The target is a putative endonuclease from Pseudomonadota.

Target sequence: MLGGWVYIMTNRPDGTLYIGVTSDLPRRIWEHREGVIDGFTKRYGLKRLVYVERYDDIATALQREKNLKHWSRAWKVALILKANPHWNDLYEQLM

Starting nanobody, numbered sequentially along the chain: QVQLVETGGGLVQPGGSLRLSCTASGYAFQFFDMNWVRQAPGKGLEWLSGISFNGGDTYYVDSVKGRFTISRDNAKNTLYLQMNSLQPDDTAVYFCARSRLSSGIRDIDYWGQGTQVTVSS

In silico complex, binder last:
Amino acid sequence: MLGGWVYIMTNRPDGTLYIGVTSDLPRRIWEHREGVIDGFTKRYGLKRLVYVERYDDIATALQREKNLKHWSRAWKVALILKANPHWNDLYEQLM
Amino acid sequence: QVQLVETGGGLVQPGGSLRLSCTASGYAFQFFDMNWVRQAPGKGLEWLSGISFNGGDTYYVDSVKGRFTISRDNAKNTLYLQMNSLQPDDTAVYFCARSRLSSGIRDIDYWGQGTQVTVSS
């Protein structure tokens, strides 16, 4: 089984948050940035990748994504700030 | 911009040891599988060893198994290759190499400048 990624998209520092999971992070983030995925991120223009976690196993990533979706906004923001205090777009660091 | 800088090469006698280091910058090192590749004089590139992003899996070509050990320290953005029992045919330029994300570990998108290892009396 391929590994997986859990990621958080936003539109601006301390903005609207979207949590996703994928087996192919570069492709999925490109899709969000180009607006080719219908749904929440396209509707609210969430094109900035501000947080990532990589796992060896997609099942582990899926469970983590499910858990994070139940976290309060305050907890998600704290998670982002610990790793990325300036809300930098991480996409270029992963190219 | 991605930079990979190898150090630790040099001249060593047969049977000797060297530890190569590769310091990474300009990207999120902790998320990438990494590799060592070498090029002996007059020969093509030879993939030697790879390590997963979290250090959990390591891979070696048969000719270096038991002699070389790949490791990484994600806190220091550094990849290592411990080389023991070196022989003259290990003489080469050794390159640090980054695997492309979401692809095979041997699918390399960036190389360092290389460091020379010479095994000679």

All structures and binding changes described here are computed predictions, not laboratory measurements.

The predicted outcome of A28L, in CDR1, for engagement of the target is an improvement. Alanine contacts only target Q93, with which it shares a backbone hydrogen bond. Leucine keeps that bond and also reaches target L90 and L94, probably burying more of this hydrophobic helical surface. The mutant becomes the working design.

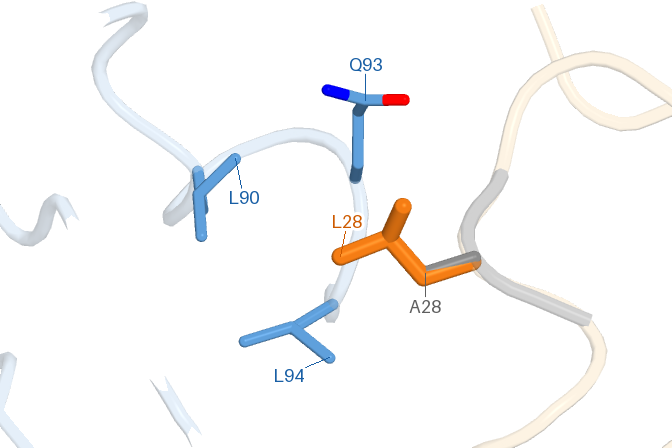
A28L beside target L90, Q93 and L94, with the old side chain gray, the new one orange and target residues blue. Dashes in these pictures mark polar contacts in a single prediction; the text goes by what most predictions agree on, which may be fewer bonds.

With S102I in place in CDR3, the binder is predicted to underperform the working design. Serine hydrogen-bonds to the backbone of target S23 and L25. Isoleucine rests against target D24 and P26 but has no hydroxyl, and its packing apparently cannot replace those bonds.

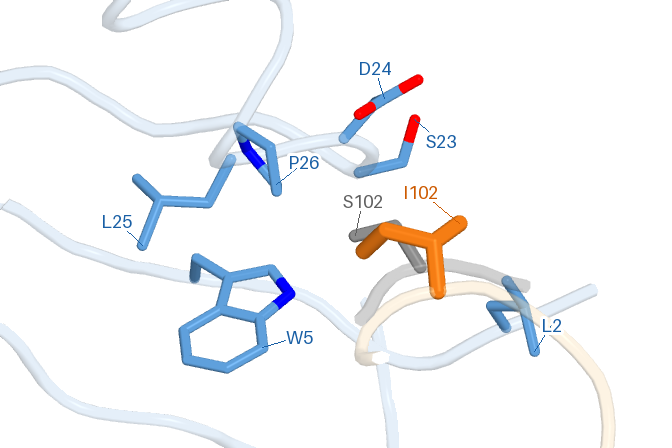
S102I near target S23, D24, L25 and P26.

The D33Y/R98L mutant is modelled as a far weaker binder than the working design. The mutations remove a CDR1 salt bridge from D33 to target R54 and a CDR3 hydrogen bond from R98 to the backbone of target M95. No reliable binding mode emerges, and either loss could be responsible.

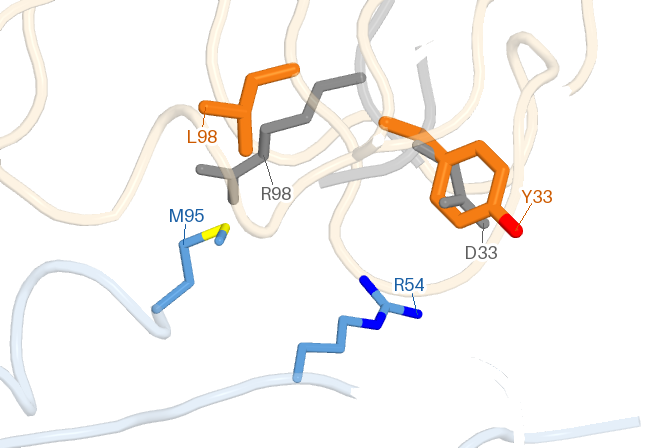
D33Y and R98L with target R54 and M95.

Owing to L101W, in CDR3, the predicted complex weakens greatly. Leucine nestles among target W5, P26 and L94, whereas the mutant cannot be placed with confidence. Tryptophan is also hydrophobic, but is probably too large for this space.

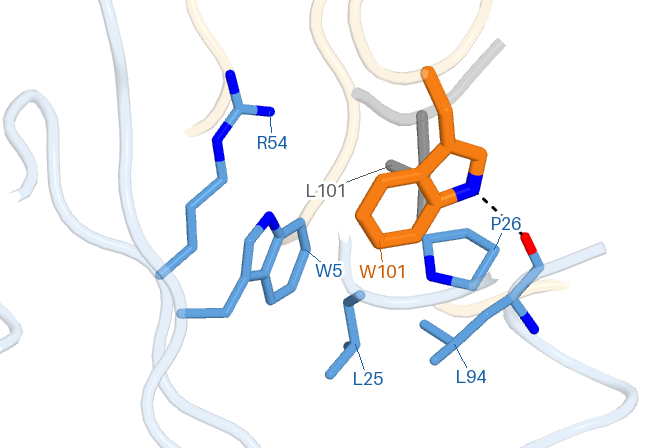
L101W among target W5, P26 and L94.

Judged against the working design, N54I in CDR2 confers diminished predicted binding. Both side chains only graze target D56, and binder F53 gains a contact with that residue. These contacts do not explain the decline.

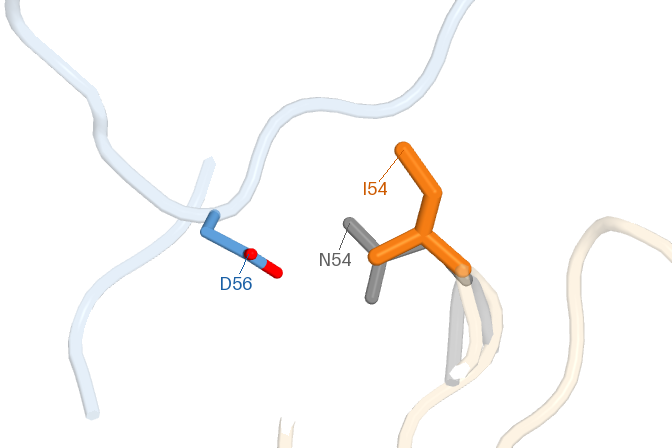
N54I next to target D56.

The computed binding call for G26L, in CDR1, is a loss. Leucine lies against target Q93, which glycine hardly reaches, and binder Y27 now meets target A83 and L90. However, binder F31 and F32 both lose target L94, and the hydrogen bonding of binder L28 changes. The new contacts seem to displace more valuable aromatic packing.

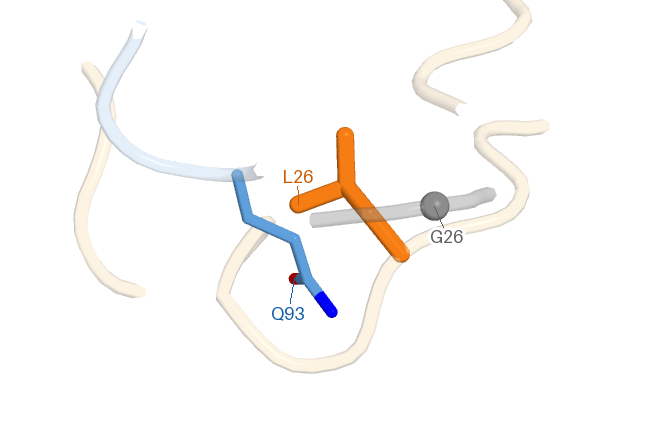
G26L near target Q93, with the old binder laid onto the new pose.

For engagement of the target, the predicted outcome of F53Y in CDR2 is essentially no change. Phenylalanine leans on target R54 and Y55. Tyrosine gives up Y55 but hydrogen-bonds to target D56 and the R54 backbone, while binder D57 no longer sits near the like-charged D56. Gains and losses may cancel, and F53 is retained.

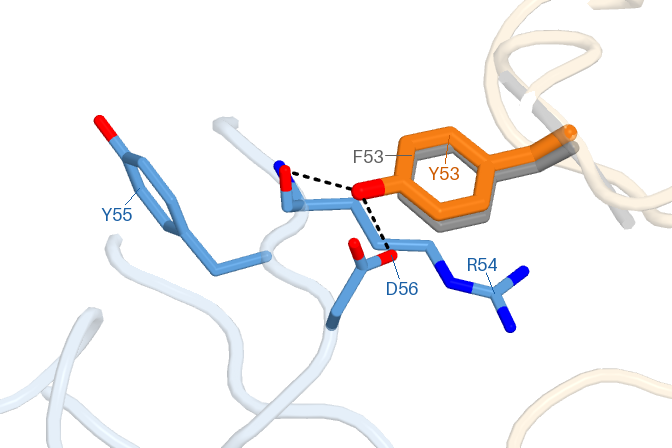
F53Y alongside target R54, Y55 and D56.

With S103R in place in CDR3, the binder is expected to outperform the working design. Serine makes no consistent target contact, whereas the long, positively charged arginine forms a salt bridge with target D24, the likely source of the gain. S103R joins A28L in the working design.

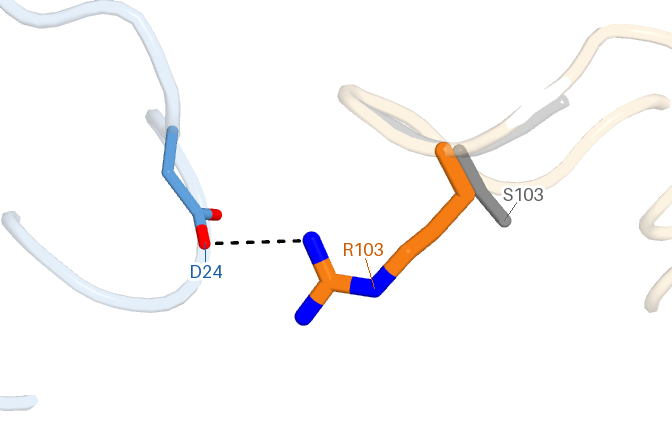
S103R with target D24.

The F32N/F53D mutant is predicted to be a much weaker binder than the working design. Small polar residues replace the rings that cover target L94 (F32, in CDR1) and target R54 and Y55 (F53), and the binder's placement becomes uncertain. Lost packing is a plausible cause, as is a new negative charge near target D56, but the two mutations cannot be separated.

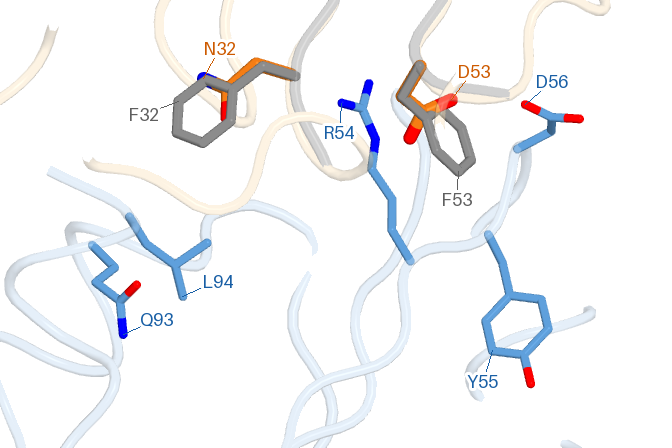
F32N and F53D near target R54, Y55 and L94, laid onto the earlier design's pose.

Owing to L28I, the modelled complex weakens sharply. Isoleucine still touches target Q93 but loses the backbone hydrogen bond and the contacts with target L90 and L94. Binder F31 also loses L94, although F53 gains target D56. Because the two side chains are isomers, shape is the likely cause: branching next to the backbone seems to fit poorly here.

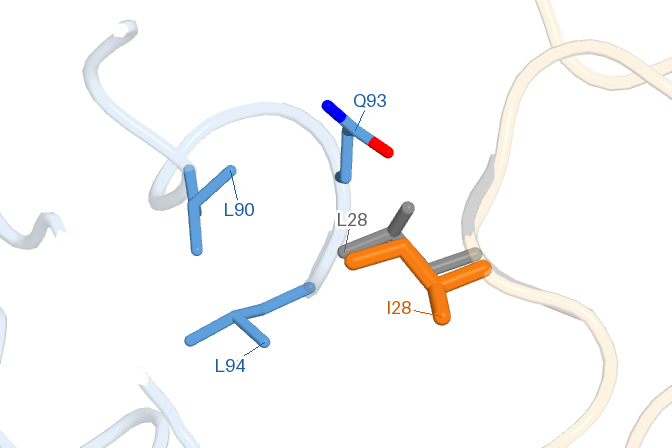
L28I beside target L90, Q93 and L94.

Relative to the working design, L28N with F53V confers greatly diminished predicted binding. Polar asparagine replaces the leucine on target L90, Q93 and L94, and a short valine replaces the ring on target R54 and Y55. Both patches may suffer, but there is no dependable structure to show which matters more.

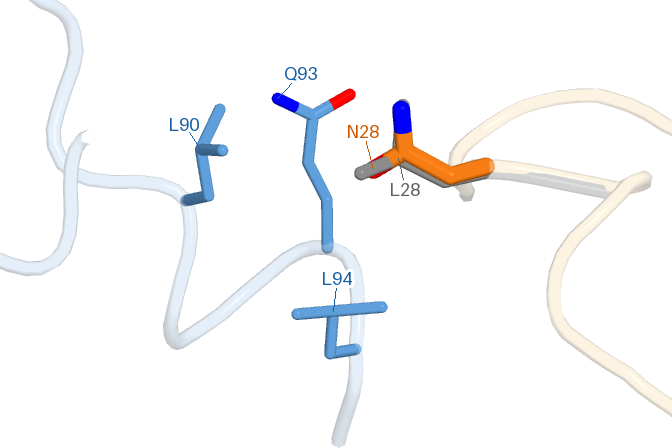
L28N near target L90, Q93 and L94, laid onto the earlier design's pose.

The predicted binding call for S102E is a loss. In the working design, serine hydrogen-bonds to target W5 as well as to the S23 and L25 backbone. Glutamate keeps only the W5 bond, and binder R103 loses its salt bridge with target D24. A longer side chain probably fits this loop poorly, and its negative charge beside D24 may add to the cost.

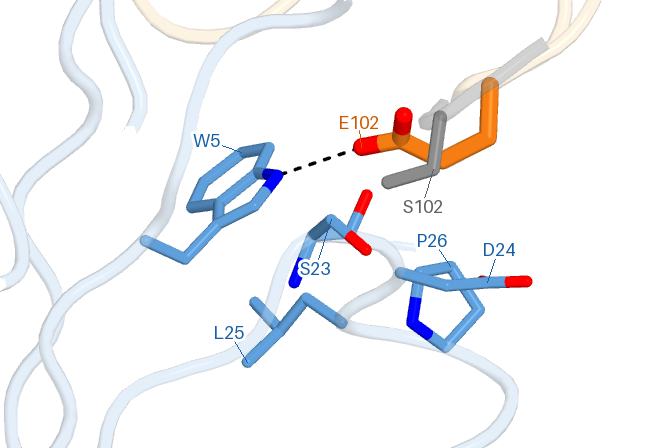
S102E among target W5, S23, D24 and L25.

The computed outcome of L28A for engagement of the target is a loss. Returning to alanine preserves the backbone hydrogen bond with target Q93 but gives up L90 and L94. Leucine's reach therefore appears to matter even with binder R103 present.

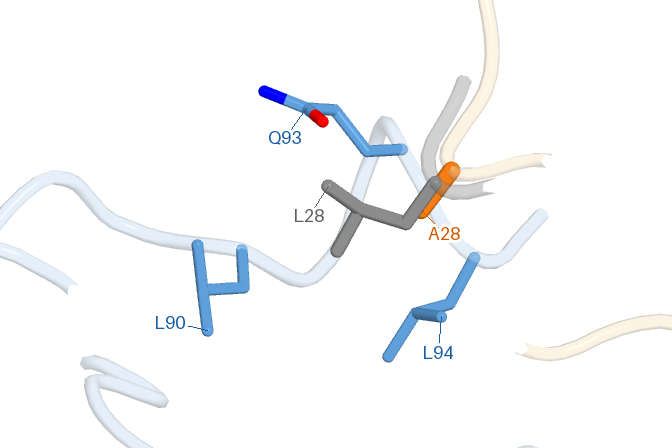
L28A next to target L90, Q93 and L94.

With L28V and F31L in place, the binder is predicted to fall far short of the working design. Valine only brushes target Q93. Leucine at CDR1 position 31 keeps target W5, V52 and the hydrogen bond to R54, but misses L94. In CDR3, S102 loses its bonds to the target backbone and R103 its salt bridge. Valine branches like isoleucine and may share its problem, though F31L could also contribute.

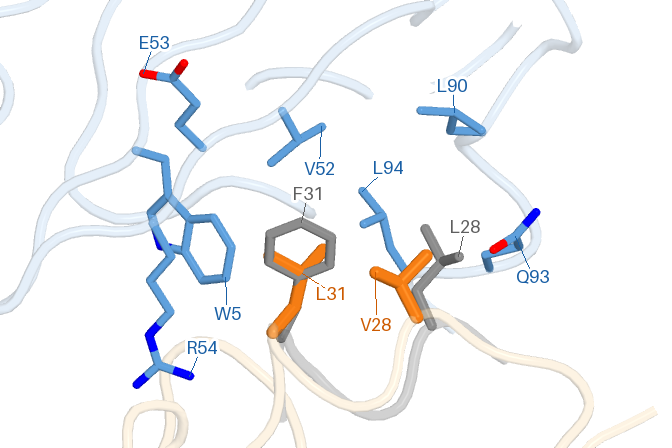
L28V and F31L with target W5, V52, R54, L90, Q93 and L94.

The L28A/D33K mutant is computed to be a far weaker binder than the working design, with no well-defined binding mode. It shortens the side chain on target L90 and L94 and reverses the charge facing target R54. L28A alone costs less, which suggests that D33K adds substantial harm.

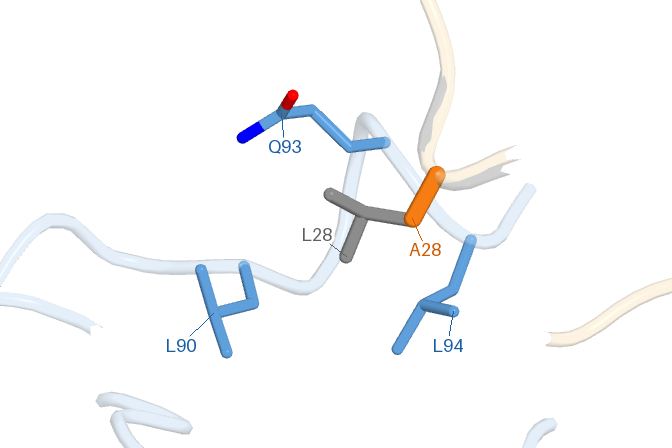
L28A near target L90, Q93 and L94, laid onto the earlier design's pose.

Owing to S102Q, the complex is expected to weaken. Glutamine retains the hydrogen bonds to target W5 and S23 and reaches P26, but the bond to target L25 disappears, as does the salt bridge from binder R103 to target D24. Since glutamine is neutral, size may be the problem common to the replacements for serine.

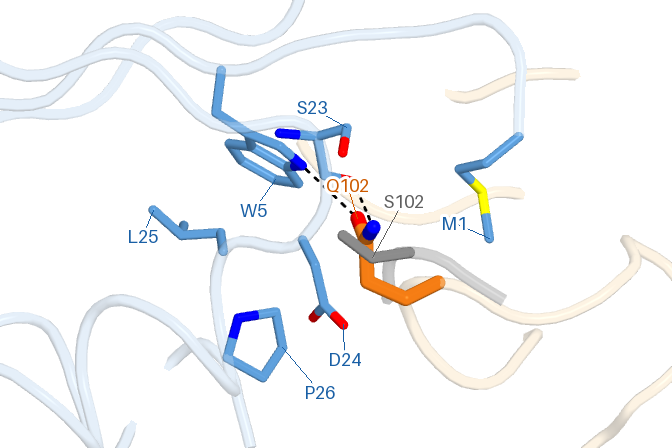
S102Q among target W5, S23, D24, L25 and P26.

Judged against the working design, D57T with L101I confers improved predicted binding. Threonine in CDR2 makes no lasting target contact but removes a negative charge close to target D56. Isoleucine meets the same target residues as leucine: W5, P26 and L94. Reduced repulsion, a subtly better fit or both may account for the gain, and both mutations enter the working design.

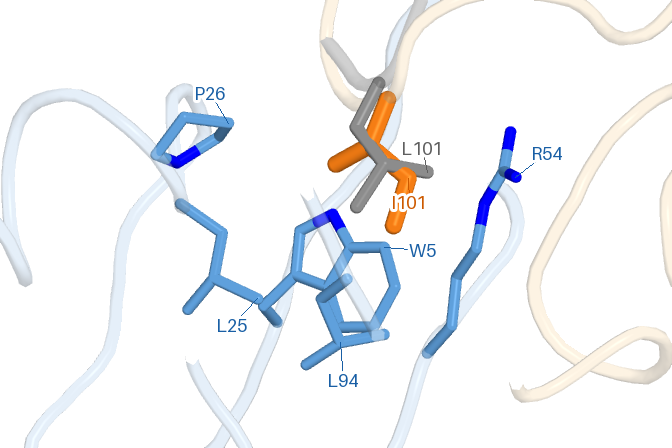
L101I among target W5, P26 and L94.

The modelled binding call for F32Y with R98M is a large loss, and the binder has no reliable placement. Tyrosine adds a hydroxyl to the ring that contacts hydrophobic target L94, while the methionine side chain cannot donate arginine's hydrogen bond to the target M95 backbone. Both mutants lacking R98 fare very poorly, but neither isolates its role.

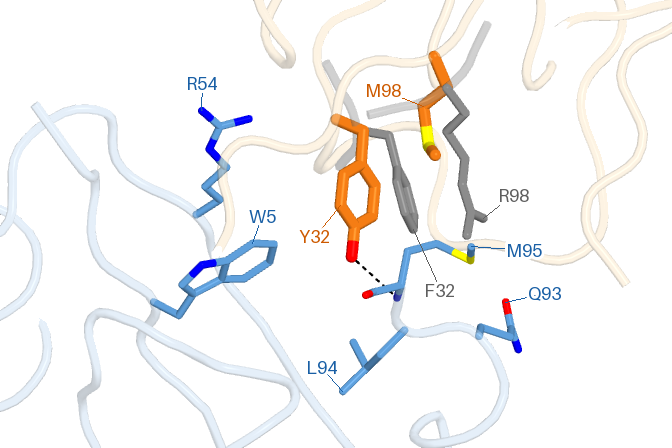
F32Y and R98M near target L94 and M95.

The predicted outcome of D33K alone for engagement of the target is a large loss. Lysine replaces the salt-bridge partner of target R54 with a like charge, and no trustworthy complex results. Together with the earlier mutants at position 33, this suggests that the charge pair anchors the interface.

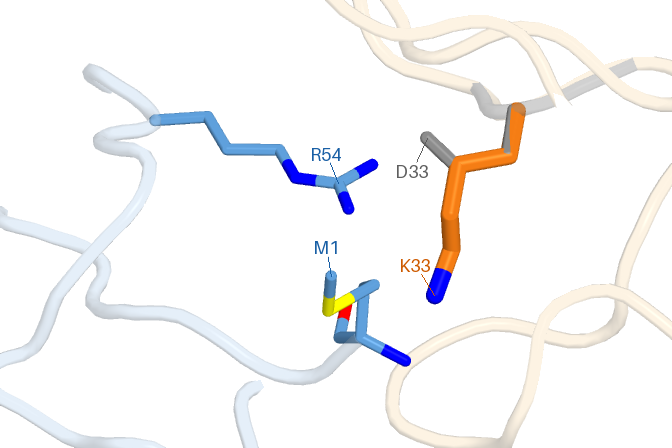
D33K near target M1 and R54, laid onto the earlier design's pose.

The best design overall carries A28L, D57T, L101I and S103R. It is predicted to bind far better than the starting nanobody, with moderate confidence in the modelled interface.

Final sequence: QVQLVETGGGLVQPGGSLRLSCTASGYLFQFFDMNWVRQAPGKGLEWLSGISFNGGTTYYVDSVKGRFTISRDNAKNTLYLQMNSLQPDDTAVYFCARSRISRGIRDIDYWGQGTQVTVSS

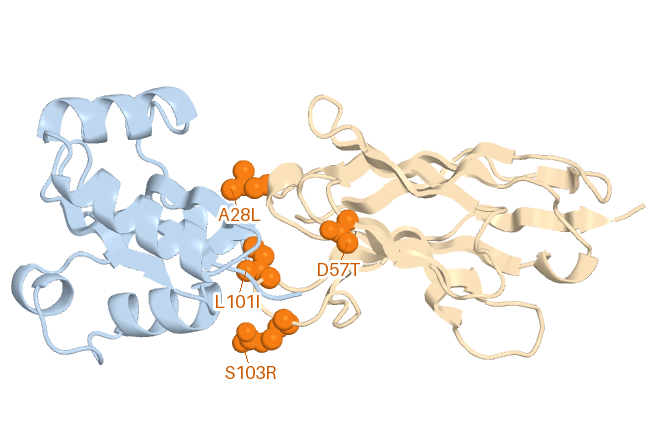
The final complex, with the target pale blue, the binder pale orange and side chains that differ from the start as orange spheres.

The predictions favor a binder that covers the target's hydrophobic surface with closely fitted side chains. Leucine at 28 spans target L90, Q93 and L94; F31 and F32 converge on target L94, with F31 also covering W5 and V52; and isoleucine or leucine at 101 sits among target W5, P26 and L94. Phenylalanine or tyrosine suits position 53, against target R54. The favored polar contacts pair binder D33 with target R54, R103 with target D24, and a small serine at 102 with target W5 and the S23 and L25 backbone. With less direct support, the predictions also favor keeping R98 at target M95, keeping N54, which hydrogen-bonds to target D56 in the final model, and leaving position 57 neutral.

They disfavor short or β-branched residues at 28, leucine at 26, tryptophan at 101, larger side chains at 102 and a positive charge at 33. Added contacts do not raise predicted binding when they displace the packing on target L94 or the hydrogen bonds around target D24.